# Side-chain replacements in a minibinder against a DUF3168 protein

The target was a DUF3168 domain-containing protein from Lactobacillales. Its binding site spanned a face of β-strands and the adjoining loops, where aliphatic and aromatic side chains lay among polar and charged ones.

Target sequence: MIIEMTKDIVQSIVAIPEVVKWVAKVGAVPNVSANKLPGAFYPAIAVYELENDPEMYADDEEQTSLLTFQISLFSKDGSHGTVQNLIDEKMKELGFIRGTKIPLLFDTDNNISNRVLLYSQEIEHSLYK

The binder, 94 residues long, met this site with two helices.

Starting sequence: SRIIQEAFMDVVRQLYKDLRTLLRLWEMGGEEPDEDLIAEIFQFRLKFFLKMRKLANAPEFDKEKLEEVLQEAENFLNKIRKIIREAEKKVAAQ

Predicted structure:
Amino acid sequence: MIIEMTKDIVQSIVAIPEVVKWVAKVGAVPNVSANKLPGAFYPAIAVYELENDPEMYADDEEQTSLLTFQISLFSKDGSHGTVQNLIDEKMKELGFIRGTKIPLLFDTDNNISNRVLLYSQEIEHSLYK
Amino acid sequence: SRIIQEAFMDVVRQLYKDLRTLLRLWEMGGEEPDEDLIAEIFQFRLKFFLKMRKLANAPEFDKEKLEEVLQEAENFLNKIRKIIREAEKKVAAQ
Repeated sequence: MIIEMTKDIVQSIVAIPEVVKWVAKVGAVPNVSANKLPGAFYPAIAVYELENDPEMYADDEEQTSLLTFQISLFSKDGSHGTVQNLIDEKMKELGFIRGTKIPLLFDTDNNISNRVLLYSQEIEHSLYK
Repeated sequence: SRIIQEAFMDVVRQLYKDLRTLLRLWEMGGEEPDEDLIAEIFQFRLKFFLKMRKLANAPEFDKEKLEEVLQEAENFLNKIRKIIREAEKKVAAQ
């Protein structure tokens, strides 16, 4: 079984009113991307599926999958603190555990801050769909 | 644009898997994580992201610039994998 959670994650994030207020928009569309480079409009959120692999087997059959997602919060003013805890709570509600490393990166040439959040969950196939 | 997006995701996934391998090898070897190397990996990812987005947003596809950026990424990945091989040797020697 292949587990799909990218859409659920994006939908949960864009359901947060404070997130929609925070991100840049093209028309009415929030700059929140999945598994691709976001548009050059800030603030922005990118969701990347980094890992989606079978983890445990029983009798040569897949039982669980390990899913890992990165959520990057991009801004020019470092204002990610406005939304990062709200996103963290949503990811916990979806059953993810946040990694202990949450880097804050800065590119001086482009004046861009990037808060990196990493989330993992081992999902039992019998409990999915 | 699809070529740029696919190459971007491929490199990002490879860097993550290499970082995860390093974390496991340090744990197995009883070593503290190399925080400077971890920071270097994440800084490279941000720099790579910005270069790839510039290429994706350019009015025309610049194949030479893409190859240059991907070569920089390959060089960095090879550096990380050399460090992985050294860490594997240390664990094997225990």

All structures and binding effects described here were inferred by computation rather than observed. Each step modified the best design so far, and its replacements were carried forward only if predicted binding improved.

## Step 1: F42Y

Binder F42, on helix 2, lay against target P103, L105 and V116. The F42Y variant and the best design so far were predicted to bind about equally. The tyrosine kept P103 and L105 but lost V116, and its hydroxyl found no hydrogen-bond partner on the target, so it apparently offered no advantage. F42 was retained.

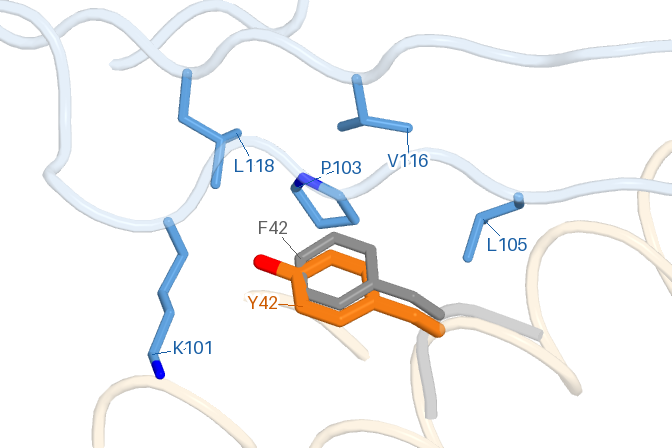
F42Y near target P103, L105 and V116, with the old side chain gray, the new one orange and target residues blue. Only one of the repeated predictions is pictured each time, with dashes for its possible hydrogen bonds; the text goes by what most predictions agree on, which may be fewer bonds.

## Step 2: Q43A

Binder Q43, on helix 2, only grazed target L105 and F106. For the binder carrying Q43A, predicted association was disfavored relative to the best design so far. Alanine made no lasting contact, suggesting that even the marginal reach of a longer side chain was useful.

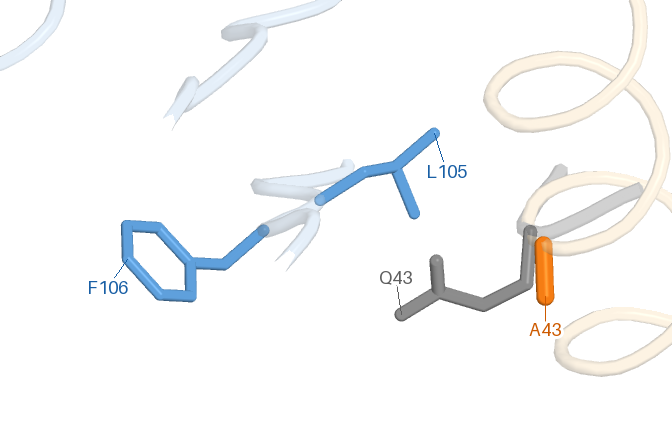
Q43A beside target L105 and F106.

## Step 3: F8H/A56N

Binder F8, on helix 1, rested on target L37 and Y48, while A56, on helix 2, scarcely reached L37. The pair improved predicted affinity and was carried forward. Histidine preserved both contacts with a more polar ring, and asparagine settled against L37. Fuller coverage of that loop leucine may have helped, although neither replacement was tested alone.

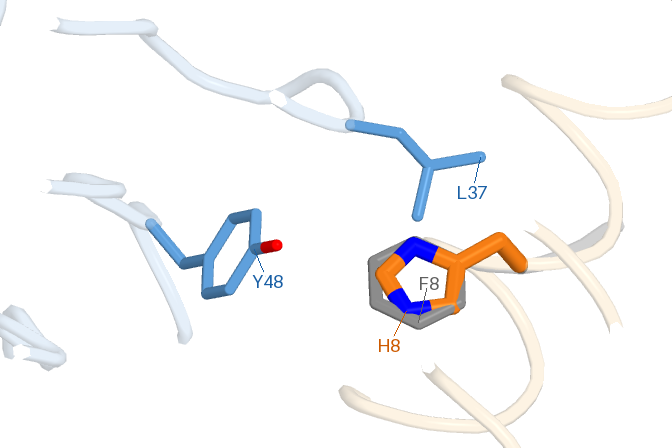
F8H beside target L37 and Y48.

## Step 4: R20M

Binder R20, on helix 1, lay against target E51 and formed a salt bridge with it. When R20M was made, the binder was predicted to bind far worse. No reliable binding arrangement emerged. Methionine is long and flexible but uncharged, so loss of the ion pair was the likely cause.

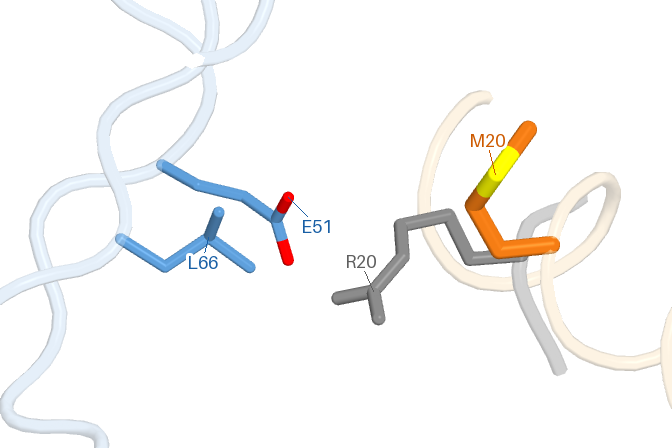
R20M near target E51 and L66.

## Step 5: R20Y

The same binder arginine, paired with target E51, was next changed to tyrosine. With R20Y installed, the design was modelled as a far inferior binder. Its placement on the target was again uncertain. A ring bearing a hydrogen-bond donor was apparently no substitute for a positive charge.

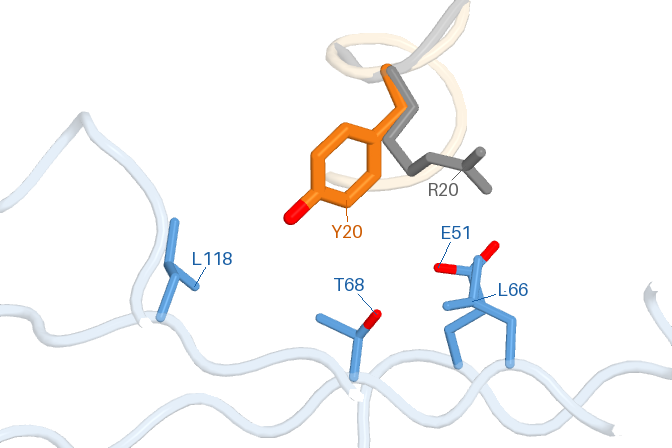
R20Y laid onto the earlier design's pose, near target E51, L66 and T68.

## Step 6: Y16M

Binder Y16, on helix 1, covered target strand residues L50, E51 and T68. Compared with the best design so far, the Y16M variant was predicted to bind much more weakly. It could not be placed with confidence. Methionine probably lacked the broad, rigid surface needed to span this partly polar patch.

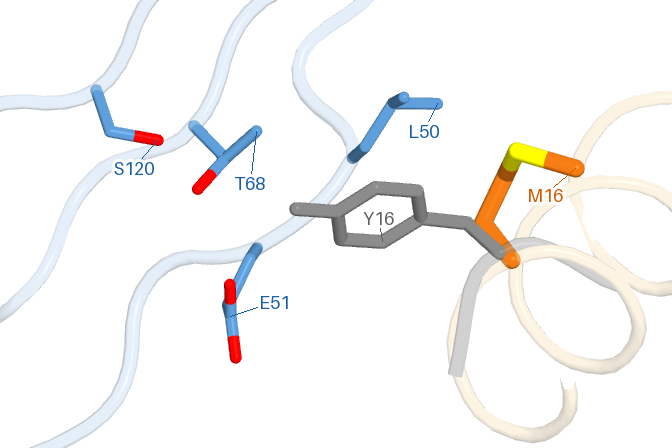
Y16M overlaid on the earlier design's pose, near target L50, E51 and T68.

## Step 7: H8R/L46F

Binder H8 touched target L37 and Y48, and binder L46, on helix 2, sat among target L105, F106, D107 and N114. For the binder carrying H8R/L46F, computed association was strongly disfavored. The complex was poorly defined, and this step alone could not distinguish the effect of a long cation at position 8 from that of added bulk at 46.

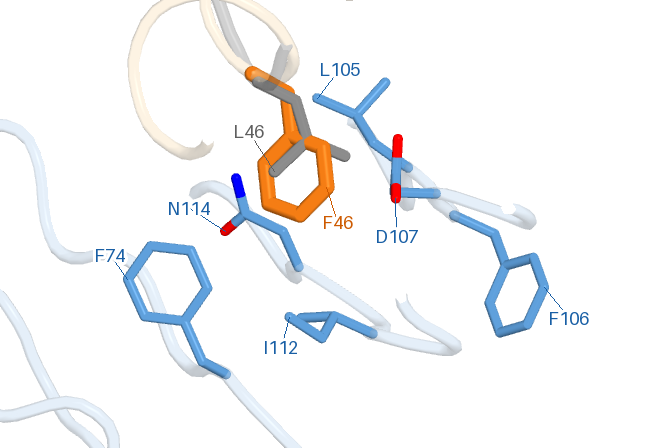
L46F laid onto the earlier design's pose, among target F74, L105, I112 and N114.

## Step 8: Q5S/R13K/R20L

On binder helix 1, Q5 touched target K36 and L37 and hydrogen-bonded to the L37 backbone. Binder R13 bonded to the target E49 backbone and touched L50, while binder R20 paired with target E51. Together the replacements greatly weakened predicted affinity, leaving no dependable structure. Shortening the side chains threatened each polar link, although steps 4 and 5 suggested that losing R20 could have sufficed.

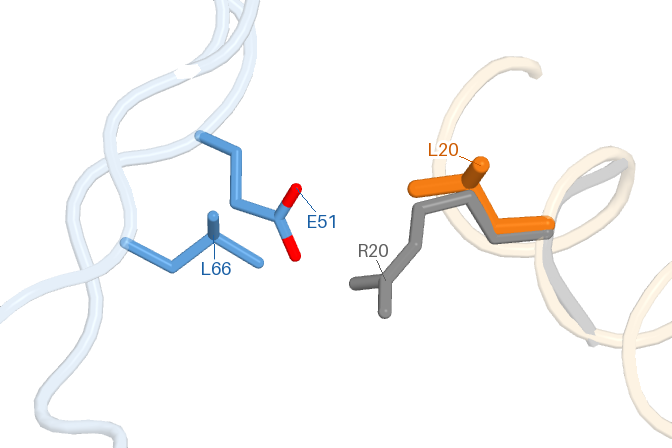
R20L overlaid on the earlier design's pose, near target E51 and L66.

## Step 9: L46F

Binder L46, which contacted target L105, F106, D107 and N114, was now replaced on its own. Once L46F was made, the binder was expected to bind better, and the replacement was kept. Phenylalanine retained those neighbors and added target F74 and I112, probably filling hydrophobic space beyond the reach of leucine. This implicated H8R, alone or in combination, in the loss at step 7.

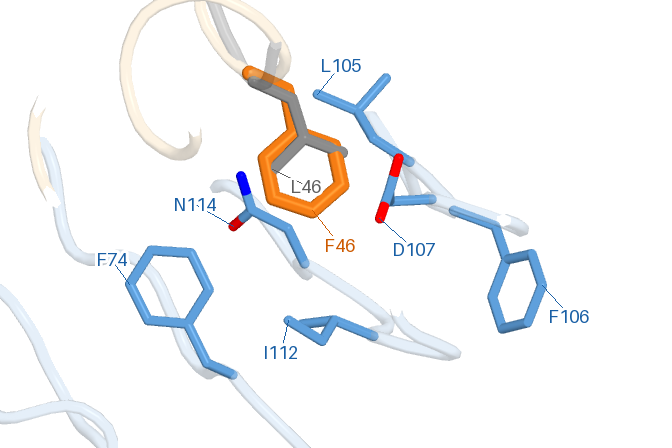
L46F among target F74, L105, F106, D107, I112 and N114.

## Step 10: I4D

Binder I4, on helix 1, made only glancing contact with target L37. With I4D installed, the design was predicted to be an inferior binder. Aspartate held no steady contact, and binder H8 lost target Y48, although binder M52 gained target L37 and binder R53 bonded to the target G39 backbone. A charge near the nonpolar L37 may have unsettled local packing.

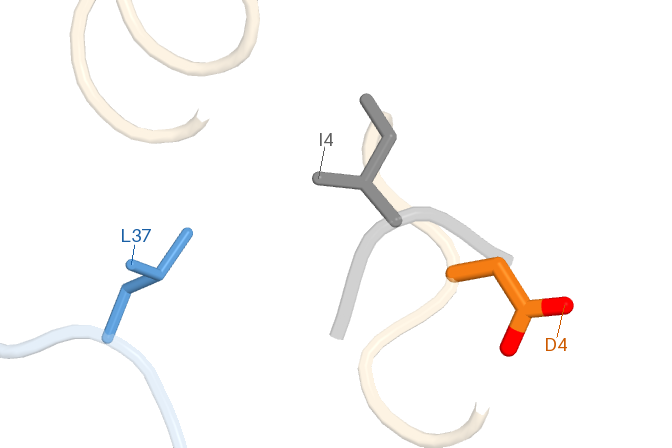
I4D beside target L37.

## Step 11: Q5I/R20Y

Binder Q5 held the target loop at K36 and L37, and binder R20 formed the salt bridge to target E51. Against the best design so far, the variant was computed to bind far more weakly. Its position on the target was unresolved. Isoleucine cannot make a side-chain hydrogen bond, but R20Y had already been damaging alone, so the cost of Q5I remained unknown.

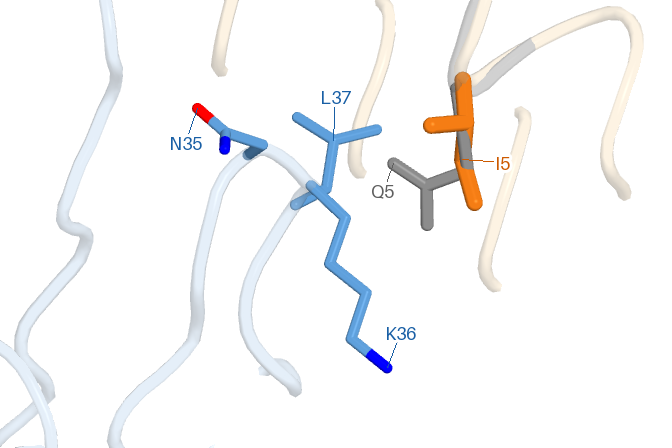
Q5I laid onto the earlier design's pose, near target N35, K36 and L37.

## Step 12: R53L

Binder R53, on helix 2, touched target A40 and hydrogen-bonded to target Y42. For the binder carrying R53L, predicted association was favored, and this became the best design so far. Leucine gave up the hydrogen bond but lay against both L37 and A40, suggesting that a compact nonpolar group suited this loop. Elsewhere, binder R13 gained a hydrogen bond to target N35, and binder M52 and N57 reached target L37 and A40, respectively.

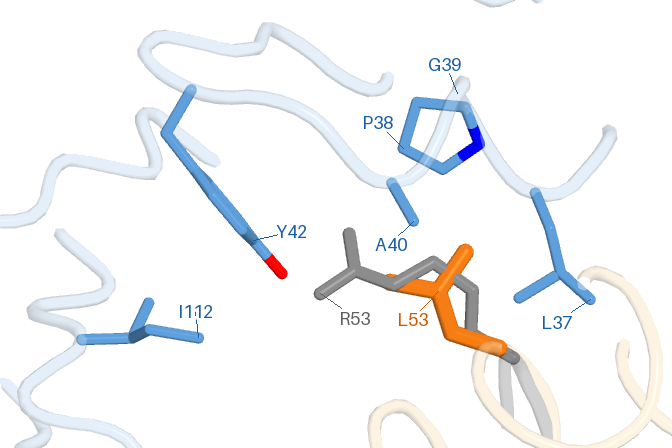
R53L near target L37, A40 and Y42.

## Step 13: Y16R/F46M/L53F

Binder Y16 covered target L50, E51 and T68, binder F46 sat among target residues including F74 and I112, and binder L53 met target L37 and A40. Replacing all three sharply reduced predicted affinity. No trustworthy complex resulted. Removing two well-packed rings was a plausible cause, though crowding at position 53 could not be excluded.

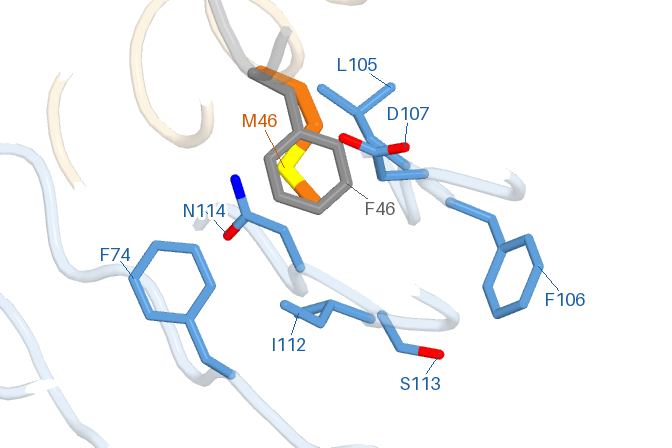
F46M among target F74, L105, I112 and N114.

## Step 14: Q5M/Y16V/L53Y

Binder Q5 and L53 both engaged the target loop around L37, while binder Y16 lay across the strands. When these replacements were made, the binder was predicted to bind far worse, with no well-determined orientation. The result was consistent with a need for the ring at position 16, but the effect of valine was not isolated.

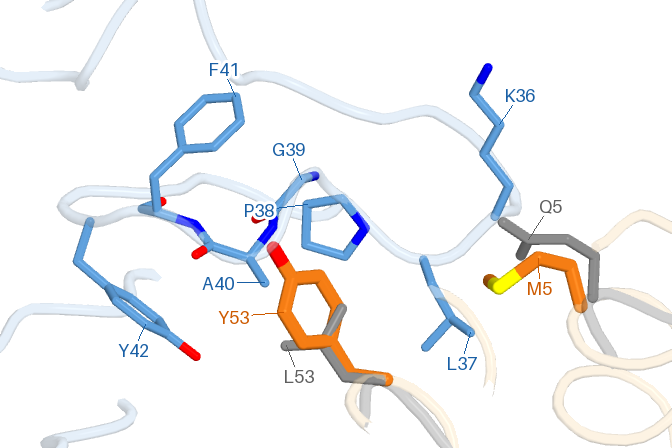
L53Y and Q5M overlaid on the earlier design's pose, near target K36, L37, A40 and Y42.

## Step 15: F46S/F49Y/L53E

Binder F49 rested on target L37, P38 and F74. Its helix 2 neighbors shared those partners, F46 touching F74 and L53 touching L37. With all three replacements installed, the design was modelled as a much poorer binder. Serine kept only target L105. Tyrosine preserved the ring contacts and hydrogen-bonded to target Y42, while glutamate touched target G39 and A40 and bonded to the A40 backbone. Binder R13 and N57 lost target N35 and A40, respectively. The new hydrogen bonds apparently could not repay the lost hydrophobic packing.

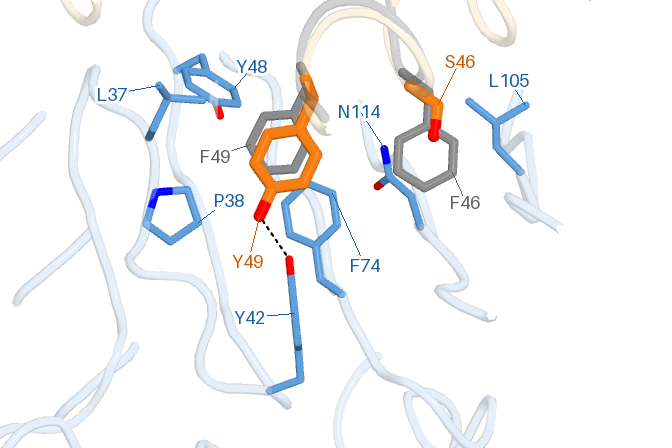
F49Y and F46S near target L37, Y42, F74 and L105.

## Step 16: Q5T/Q43L/F49V

Binder Q5 bonded to the target L37 backbone, Q43 brushed target L105 and F106, and F49 contacted target L37, P38 and F74. Relative to the best design so far, the variant was predicted to bind much more weakly. Threonine touched only target K36, leucine remained peripheral, and valine hardly reached the target. Binder H8 gained contact with K36 and a hydrogen bond to target Y48, while binder R13 lost target N35. The shorter side chains at 5 and 49 probably loosened the hold on L37.

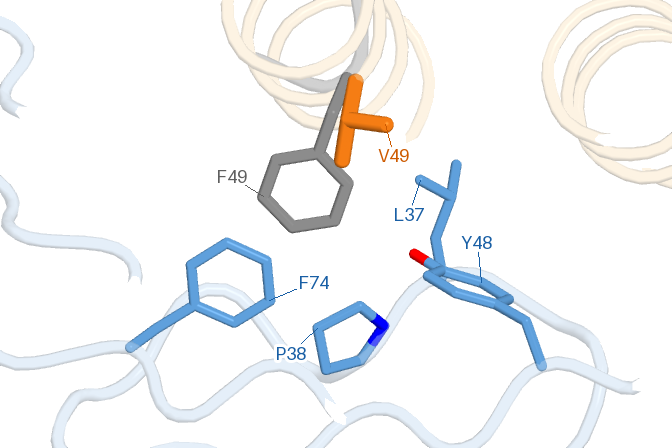
F49V near target L37, P38, Y48 and F74.

## Step 17: M52W

Binder M52, on helix 2, leaned on target L37. For the binder carrying M52W, predicted association was heavily disfavored. Tryptophan still touched L37, so the contacts did not explain the loss, though its rigid bulk may have been hard to accommodate.

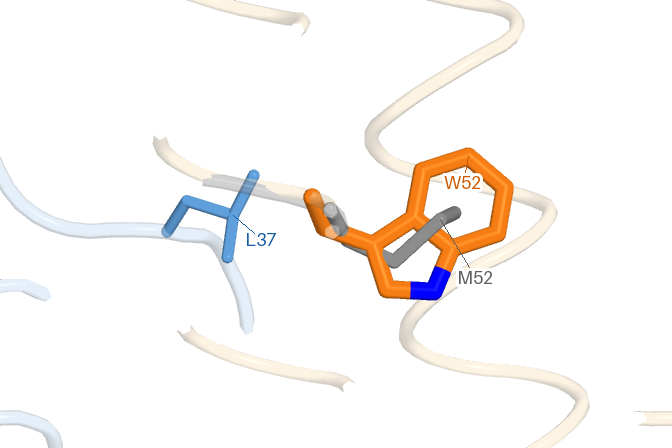
M52W beside target L37.

## Step 18: L19F/Q43M/R45E

Binder L19, on helix 1, had no stable target contact. On helix 2, Q43 skimmed target L105 and F106, and R45 hydrogen-bonded to target Q70. The combination improved predicted affinity and was kept. Phenylalanine reached target T100, methionine settled on L105, and glutamate maintained the bond to Q70, whose amide can both donate and accept. Binder V12 gained target Y48, binder F42 exchanged target P103 and L105 for I102, and binder E35 lost its salt bridge to target K101. Broader packing may have outweighed these losses, but no single replacement could be credited.

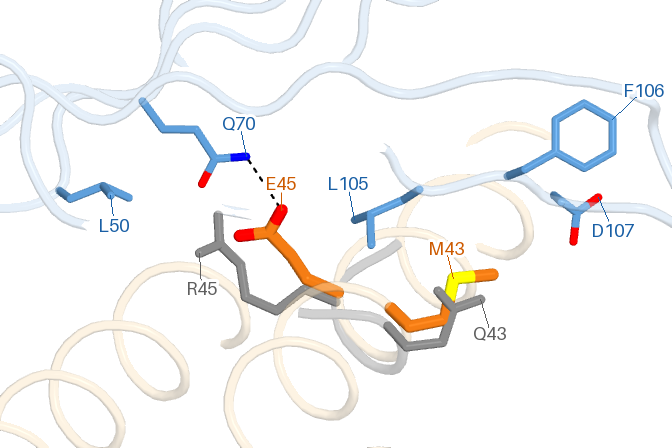
Q43M and R45E near target Q70, L105 and F106.

## The design carrying F8H/L19F/Q43M/R45E/L46F/R53L/A56N

Step 18 gave the best design overall. It was predicted to bind far better than the starting design, through a confidently modelled interface.

Final sequence: SRIIQEAHMDVVRQLYKDFRTLLRLWEMGGEEPDEDLIAEIFMFEFKFFLKMLKLNNAPEFDKEKLEEVLQEAENFLNKIRKIIREAEKKVAAQ

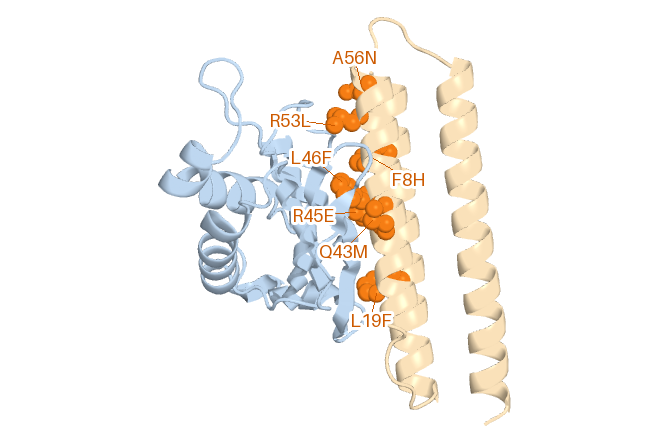
The final complex, with the target pale blue, the binder pale orange and side chains differing from the start as orange spheres.

On binder helix 2, the predictions favored hydrophobic packing: phenylalanine at 46 against target F74 and I112, and leucine at 53 beside target A40. Combined replacements also supported, less directly, an aromatic ring at 49 over target L37 and P38, and methionine at 43 against target L105. Position 42 accepted phenylalanine or tyrosine, and either arginine or glutamate at 45 could bond to target Q70.

On helix 1, they favored arginine at 20 opposite target E51 and tyrosine at 16 across the strands. Binder Q5 and R13 supplied hydrogen bonds to the target backbone, and H8 kept a ring against target L37 and Y48, although none of these three was varied alone.

The predictions argued against removing the charge at binder position 20 or the ring at 16, and against aspartate at 4, alanine at 43, tryptophan at 52 and probably arginine at 8. Variants that shrank the rings at 46 or 49, always alongside other replacements, had much weaker predicted binding even when they gained hydrogen bonds.